The target is a NadR/Ttd14 AAA domain-containing protein from Gammaproteobacteria, possibly one domain of it, with the sequence: MAKYIGIAGTHSTGKTTYFNELIKRAGDMGIKAVRIGDFATDCRNAGLPILEDHTFGSTLWIIASVIKSEIEAGIDADLVLVDRPVVDALGYLNAALEIQGREISLDQREYLESLVKFHSKRYDLILQTKLDETIELGEGRPENMKFRKLAAVNISAAFNDLKIRYIPAQSEAAKTAEGKILETIKASE

The starting design is a 66-residue minibinder with the sequence: MTNFEVMRERMAKYENWPNYSDEEVYEAAEKLYESGKFELDEEYAFKIAVDFIYLFGIEGLLEFLK

A model of the two together, with the target as the first chain:
């Protein structure tokens, strides 16, 4: 059975380097590792609103895409690295609703929260990255940084509200947890 | 629960909480609620304020509210 590591959080320095280094490390051990995500651009290309304009529908689309891709990748890979696990989508939605003064129905909220809470049990490890305030994504738009801060807060809130466990990225605990996952995969081969 | 109890319960979810007094945190959470920037009930405003303070500190929260 594949192991799954989610890398949660808004924009951060070094995500790609982290993924590449872990994939290489796994490969040196004979472990087949793949990266999936992020699906925000695909959602926009499908004609659905994202970021500040996230809706119930676009969020569900992203969550479904993440889940589908995880299942597909796990057929052949030993380790699946998930760029933005399902909790991130909920955090981005909540940030969008707050910044624009919008709501979704209680039924829609309960559905998404139950889905995210249940599915997050799939991840053997979730790492949370810190927002890198120095990264300019969308030049000349200070509103982009406010939205990113709000998204980061809402991702943390979702972890707490839904009781989803995570470890700060690049901590000693994260290094230990990563090593244990790789050892477990190797032992099962 | 009181707002203070809500605040304290939420703070306990974090292992590396910053070194602020409870009164400092409470006052900042009150400012978030009173700002009207979020359509949140009072209890949840205190929860989200704690999460905000954890990530960005009290100064970061107050700057965000400006």
């Amino acid at each position: 059975m594949a192991k799954y590591i989610g890398i949660a959080g808004t924009h951060s320095t070094g995500k790609t380097t982290y993924f590449n280094e872990l994939i290489k490390r796994a490969g040196d051990m004979g472990i087949k590792a793949v990266r999936i995500g992020d699906f925000a651009t695909d959602c926009r290309n499908a004609g659905l609103p994202i970021l500040e304009d996230h809706t119930f529908g676009s969020t569900l689309w992203i969550i479904a895409s993440v889940i589908k891709s995880e299942i597909e990748a796990g057929i052949d890979a030993d380790l699946v690295l998930v760029d933005r696990p399902v909790v991130d989508a909920l955090g981005y939605l909540n940030a969008a609703l707050e910044i624009q003064g919008r709501e979704i129905s209680l039924d829609q909220r309960e559905y998404l929260e139950s889905l995210v809470k249940f599915h997050s049990k799939r991840y053997d490890l979730i790492l949370q990255t810190k927002l890198d305030e120095t990264i300019e994504l969308g030049e000349g738009r200070p509103e982009n940084m406010k939205f990113r801060k709000l998204a980061a807060v809402n991702i943390s809130a979702a972890f707490n509200d839904l009781k989803i466990r995570y470890i700060p990225a690049q901590s000693e605990a994260a290094k230990t947890a990563e090593g244990k996952i790789l050892e477990t995969i190797k032992a099962s081969e | 629960m009181t707002n203070f109890e809500v605040m304290r319960e939420r703070m306990a979810k974090y292992e590396n909480w910053p070194n602020y007094s409870d009164e400092e945190v409470y006052e900042a959470a009150e400012k978030l609620y009173e700002s009207g920037k979020f359509e949140l009930d009072e209890e949840y405003a205190f929860k989200i304020a704690v999460d905000f303070i954890y990530l960005f500190g009290i100064e970061g929260l107050l700057e965000f509210l400006k």

The site centres on a helical stretch of the target from Lys146 to Asp161. Leu150, Ala152, Val153 and Ala157 give it a nonpolar middle, with Lys146 and Lys149 toward one end and Asn160 and Asp161 at the other. Nearby lie the target's Leu131 and Glu133 and a segment from Leu97 to Glu103, where a helix runs into a loop. All structures and binding outcomes here are computed, and none is measured. Each candidate carries one substitution in the binder and is compared with the parent, the best design up to that point.

Lysine in place of Asp51, in helix 3 of the binder, is predicted to bind far worse. The aspartate rests against target Ala157 and hydrogen bonds to Asn160, whereas the lysine candidate cannot be placed reliably on the target. Lysine is longer, oppositely charged and unable to accept a hydrogen bond with its side chain, any of which could spoil the fit. The starting design remains the parent.

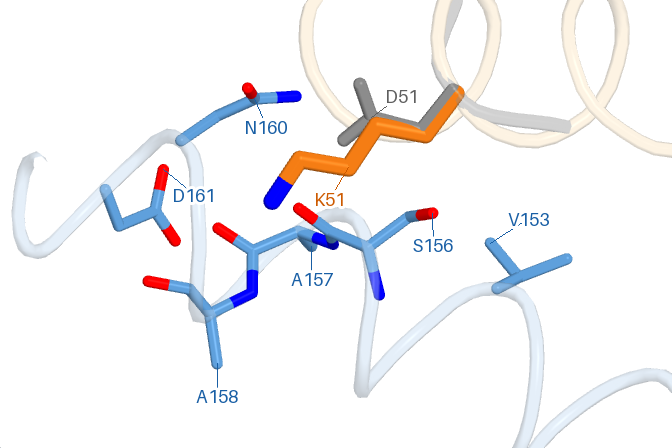
Lysine (orange) in place of Asp51 (gray), laid onto the parent's pose, with target residues including Ala157 and Asn160 in blue. Throughout, dashed lines are the polar contacts of just the one model drawn; a bond that most other predictions lack is treated as absent in the text.

With glutamate in place of Tyr44, also in helix 3, the binder is much less likely to bind, by the model. The tyrosine both lies against target Asp161 and hydrogen bonds to it. No dependable complex emerges with glutamate, plausibly because it removes the ring and the hydroxyl donor while bringing negative charge toward an acidic residue.

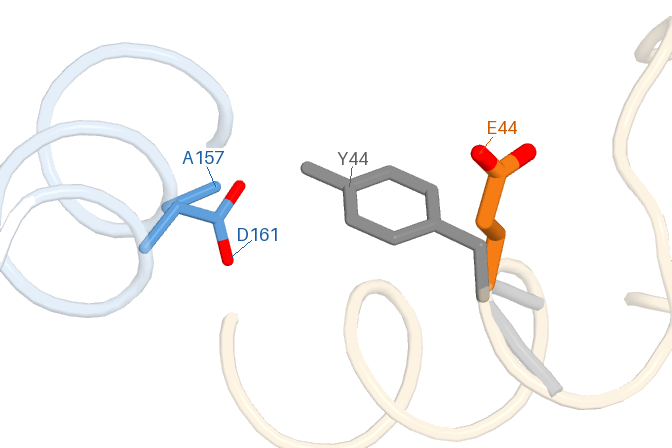
Glutamate in place of Tyr44, overlaid on the parent's pose beside target Ala157 and Asp161.

Glutamine in place of Phe64, in helix 4, is computed to be strongly unfavorable. The parent's ring sits against target Lys146 and Leu150, and without it the binder's position becomes uncertain. A polar amide is probably a poor partner for a leucine and the hydrocarbon stem of a lysine.

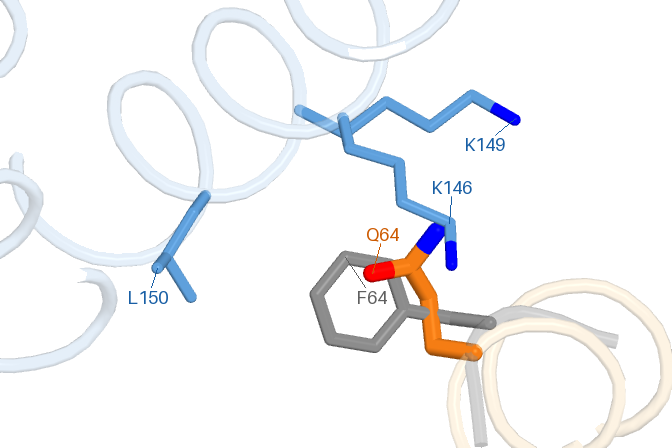
Glutamine in place of Phe64, superimposed on the parent's pose with target Lys146, Lys149 and Leu150.

A candidate with leucine in place of Phe64 is predicted to bind far worse too, and has no well-defined placement. Leucine keeps the position nonpolar, so hydrophobicity alone appears insufficient. Together, the two substitutions suggest that covering target Lys146 and Leu150 takes the size or flat face of the ring.

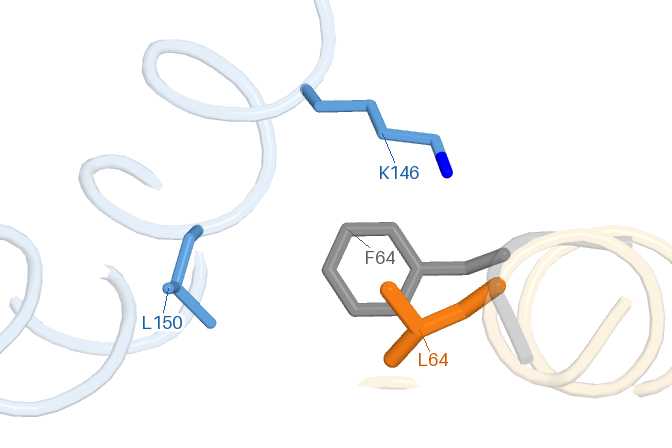
Leucine in place of Phe64, laid onto the parent's pose near target Lys146 and Leu150.

Histidine in place of Arg10, in helix 1, makes binding much less likely, by the model. Arginine leans on target Asn160 and forms a salt bridge with Asp161, while the candidate yields no trustworthy arrangement. Shorter and mostly neutral, histidine presumably cannot maintain that ion pair.

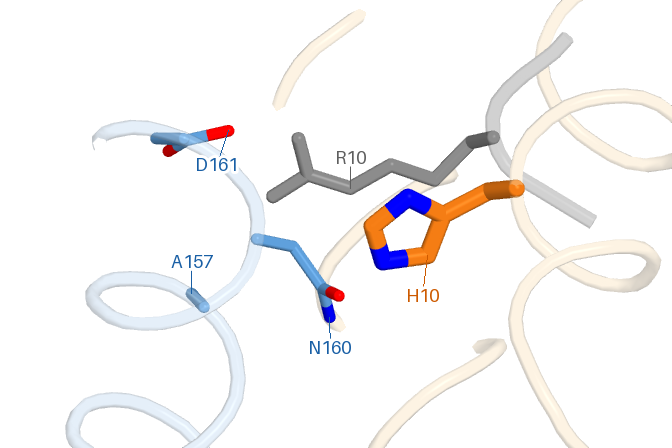
Histidine in place of Arg10, with target Ala157, Asn160 and Asp161.

Proline in place of Asp51 is computed to be highly unfavorable, leaving the binding mode unresolved. Its side chain cannot reproduce the hydrogen bond to target Asn160, and its lack of a backbone amide hydrogen may also distort helix 3. Loss of the carboxylate is what this candidate shares with the earlier lysine one.

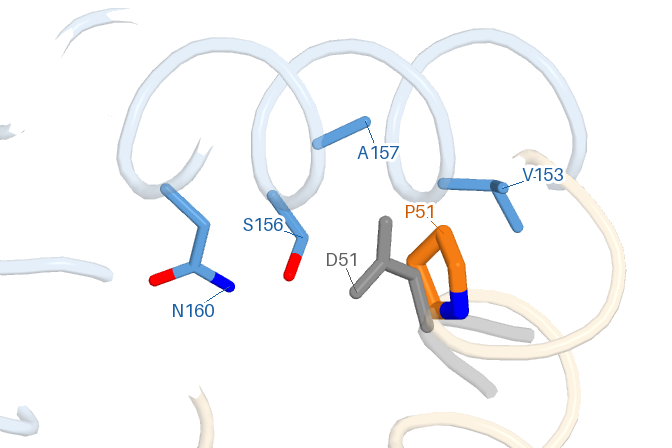
Proline in place of Asp51, with target Val153, Ser156, Ala157 and Asn160.

With alanine in place of Ile48, in helix 3, the design is predicted to bind much worse. Isoleucine meets target Val153 in the nonpolar middle of the site, and the alanine candidate finds no settled position. A lone methyl group probably leaves a gap where the branched side chains fitted together.

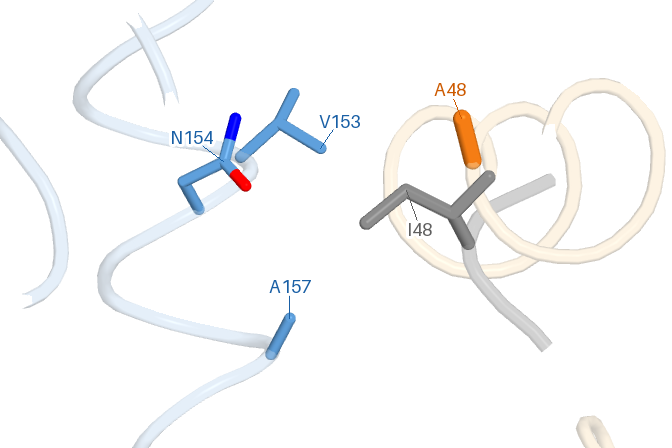
Alanine in place of Ile48, beside target Val153, Asn154 and Ala157.

Leucine in place of Arg10 leaves the binder far less likely to bind, by the model, and no reliable complex is obtained. Leucine offers hydrocarbon that might lie against target Asn160, but no charge for Asp161. As with histidine, the likely cost is the salt bridge.

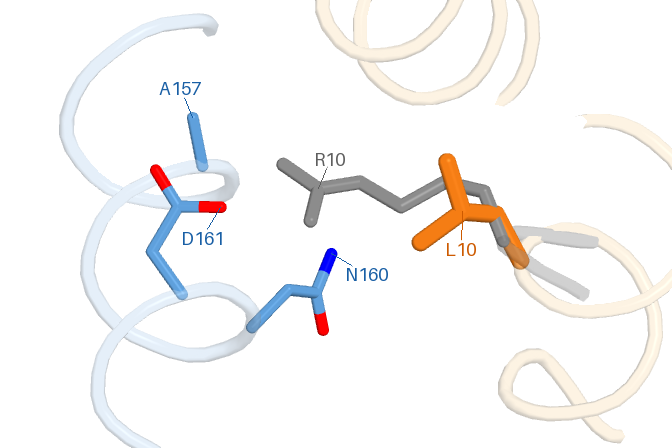
Leucine in place of Arg10, overlaid on the parent's pose with target Ala157, Asn160 and Asp161.

Glutamine in place of Lys13, in helix 1, is predicted to bind better. Lysine simply rests against target Asn160, whereas glutamine keeps that contact and adds a hydrogen bond to the same residue's backbone. The neutral amide seems to have a suitable reach and geometry for securing this end of the interface. This candidate becomes the parent.

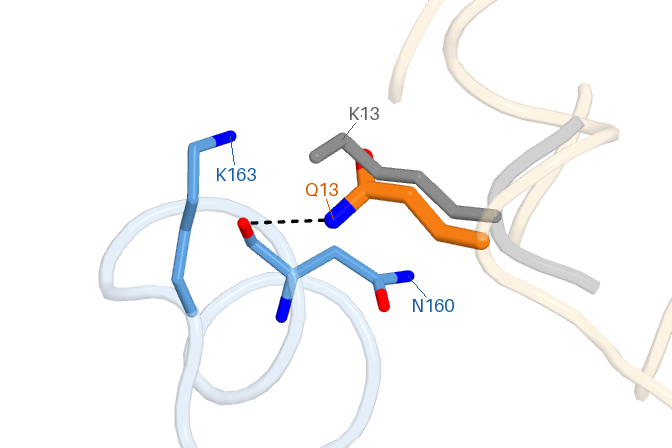
Glutamine in place of Lys13, with target Asn160 and Lys163.

Asparagine in place of Glu39, in the loop before helix 3, is computed to be favorable. The glutamate only grazes target Gly101 in the parent, and in the starting design it lies near the like-charged Glu103. Asparagine hydrogen bonds to Glu103, and binder Leu40 comes to rest against target Glu98. Trading an acid for a neutral donor plausibly suits this acidic segment. The new parent carries both Gln13 and Asn39.

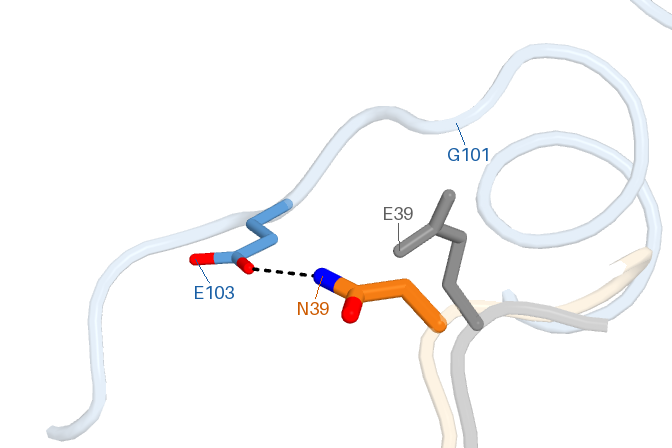
Asparagine in place of Glu39, near target Gly101 and Glu103.

With glutamate in place of Arg10, the candidate is predicted to bind far worse. In this parent, arginine hydrogen bonds to the backbone of target Ala157 besides contacting Asn160 and pairing with Asp161. Glutamate gives no credible placement and would be expected to repel Asp161. All three replacements point to a need for a long, positively charged side chain here.

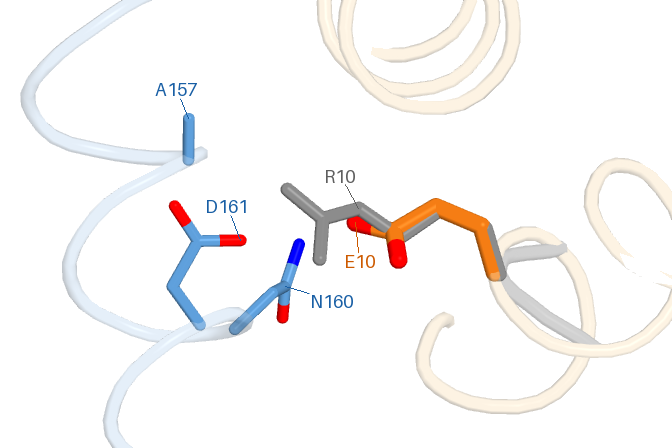
Glutamate in place of Arg10, superimposed on the parent's pose with target Ala157, Asn160 and Asp161.

Serine in place of Phe52, in helix 3, makes the design less likely to bind, by the model. The ring presses against target Val153, which serine scarcely reaches. The binder still sits at the site, but the small polar side chain probably leaves the valine less well covered.

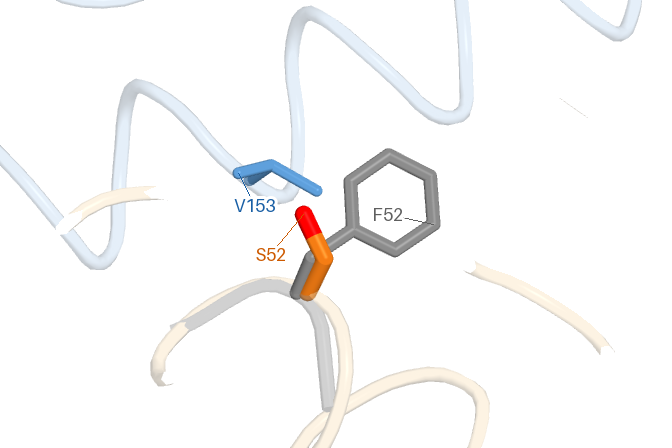
Serine in place of Phe52, beside target Val153.

Lysine in place of Phe56, further along helix 3, is computed to be strongly unfavorable. Phenylalanine nestles among target Leu131, Lys149 and Val153, and with lysine the complex is no longer well defined. The likely reason is that a positive charge replaces the ring in largely nonpolar surroundings, next to a target lysine.

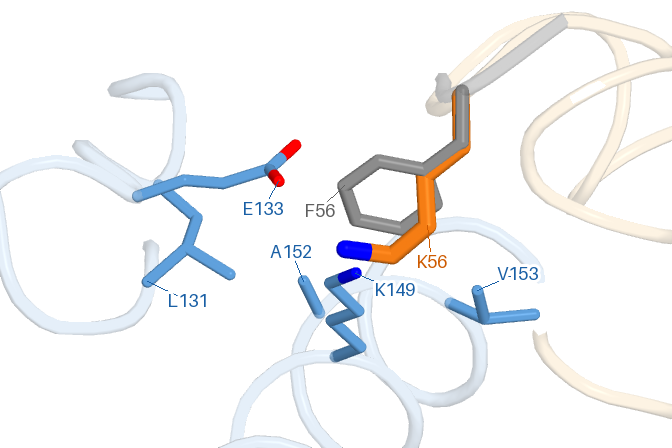
Lysine in place of Phe56, laid onto the parent's pose among target residues including Leu131, Lys149 and Val153.

A binder with asparagine in place of Ile48 is predicted to bind worse. It gains a hydrogen bond to target Glu98 but gives up the contact with Val153. The new bond apparently does not repay the lost nonpolar packing, a reading consistent with the alanine result.

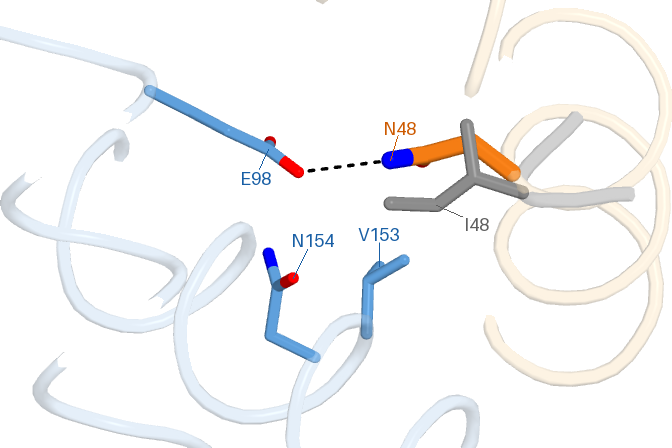
Asparagine in place of Ile48, with target Glu98, Val153 and Asn154.

With leucine in place of Phe38, in the loop before helix 3, the design is more likely to bind, by the model. Leucine retains the contacts with target Glu98 and Leu150 and also reaches Ile99. Its binder neighbour Asn39 loses the hydrogen bond to Glu103, but settles against Glu98 and Gly101 and forms a backbone-to-backbone hydrogen bond with Glu98. The smaller, branched side chain may let the loop seat more closely. Leu38 joins Gln13 and Asn39 in the parent.

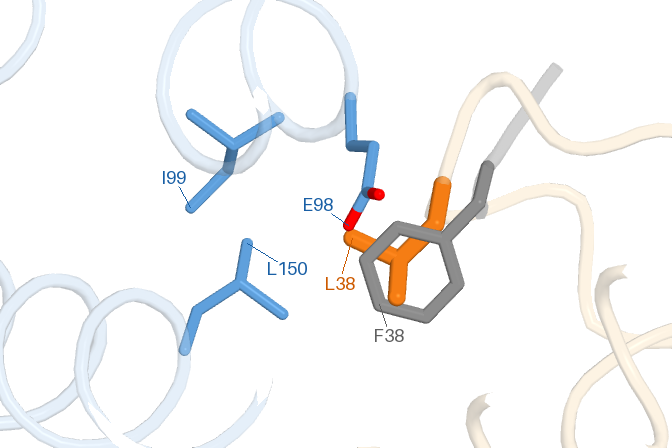
Leucine in place of Phe38, with target Glu98, Ile99 and Leu150.

Tyrosine in place of Phe56 is predicted to bind about as well as the parent. The ring still lies against target Lys149 and Val153, although contact with Leu131 lapses. Set beside the lysine result, this suggests that the ring matters and an added hydroxyl is tolerated. The parent keeps phenylalanine.

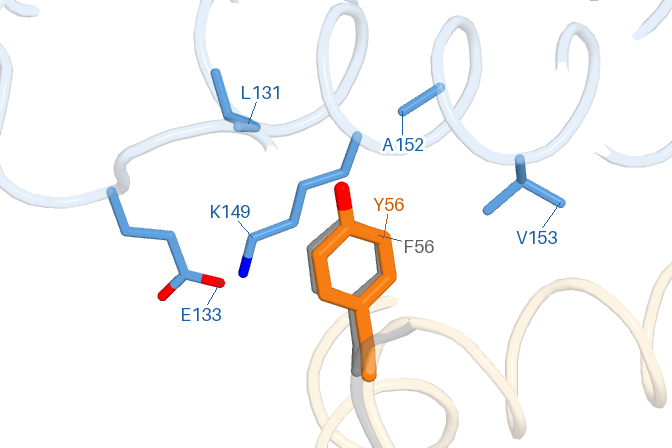
Tyrosine in place of Phe56, among target residues including Leu131, Lys149 and Val153.

Methionine in place of Leu38 is computed to be unfavorable. Like the original phenylalanine, it meets target Glu98 and Leu150 but misses Ile99. Binder Asn39 also loses its backbone hydrogen bond with Glu98 and its packing against Glu98 and Gly101. All three side chains tried here are nonpolar, so leucine's advantage probably lies in its shape, and it is retained.

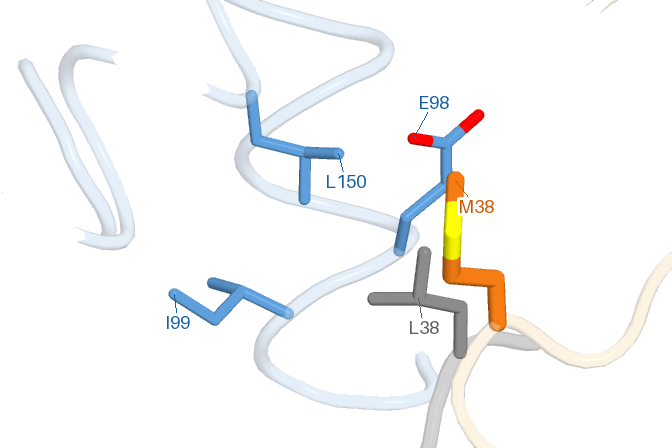
Methionine in place of Leu38, with target Glu98, Ile99 and Leu150.

Glutamine in place of Glu24, in helix 2, leaves predicted binding essentially unchanged. Neither residue makes a persistent contact with the target, which probably explains why removing the charge matters so little. The substitution is not carried forward.

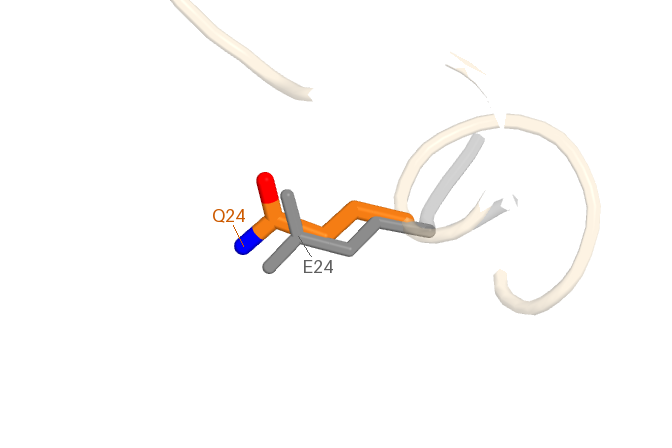
Glutamine in place of Glu24, with no target residue near enough to be drawn.

The best design overall has glutamine in place of Lys13, leucine in place of Phe38 and asparagine in place of Glu39. It is predicted to bind far better than the starting design, and its interface is modelled with confidence. Its sequence is: MTNFEVMRERMAQYENWPNYSDEEVYEAAEKLYESGKLNLDEEYAFKIAVDFIYLFGIEGLLEFLK

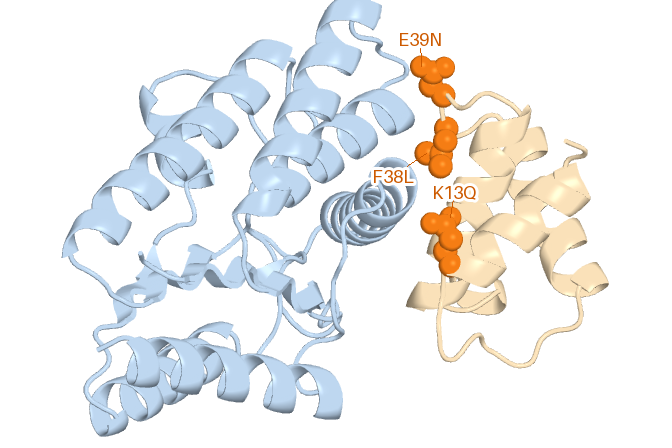
The whole final complex, with the target in pale blue, the binder in pale orange and binder Gln13, Leu38 and Asn39 as orange spheres.

Against this target, the predictions favor a binder that covers the nonpolar middle of the site with substantial hydrophobic side chains. Binder Ile48 and Phe52 meet target Val153, an aromatic ring at position 56 (phenylalanine or tyrosine) spans Lys149 and Val153, and Phe64 covers Lys146 and Leu150. At the polar end, around target Asn160 and Asp161, they favor arginine at binder position 10 for its salt bridge, with Gln13, Tyr44 and Asp51 as hydrogen-bonding partners. Facing the target segment from Glu98 to Glu103, they prefer a branched leucine at binder position 38 and a neutral asparagine at 39. Binder Tyr14, Leu40 and Leu55 also contact the target, but no candidate tests them.

The predictions disfavor acidic side chains at binder positions 10, 39 and 44, all near target carboxylates, as well as histidine or leucine at 10 and lysine or proline at 51. They also disfavor small or polar replacements at 48 and 52, lysine at 56, and loss of the ring at 64. Even exchanges between nonpolar residues depend on local fit, since leucine is predicted to bind better than phenylalanine at position 38 and far worse at position 64.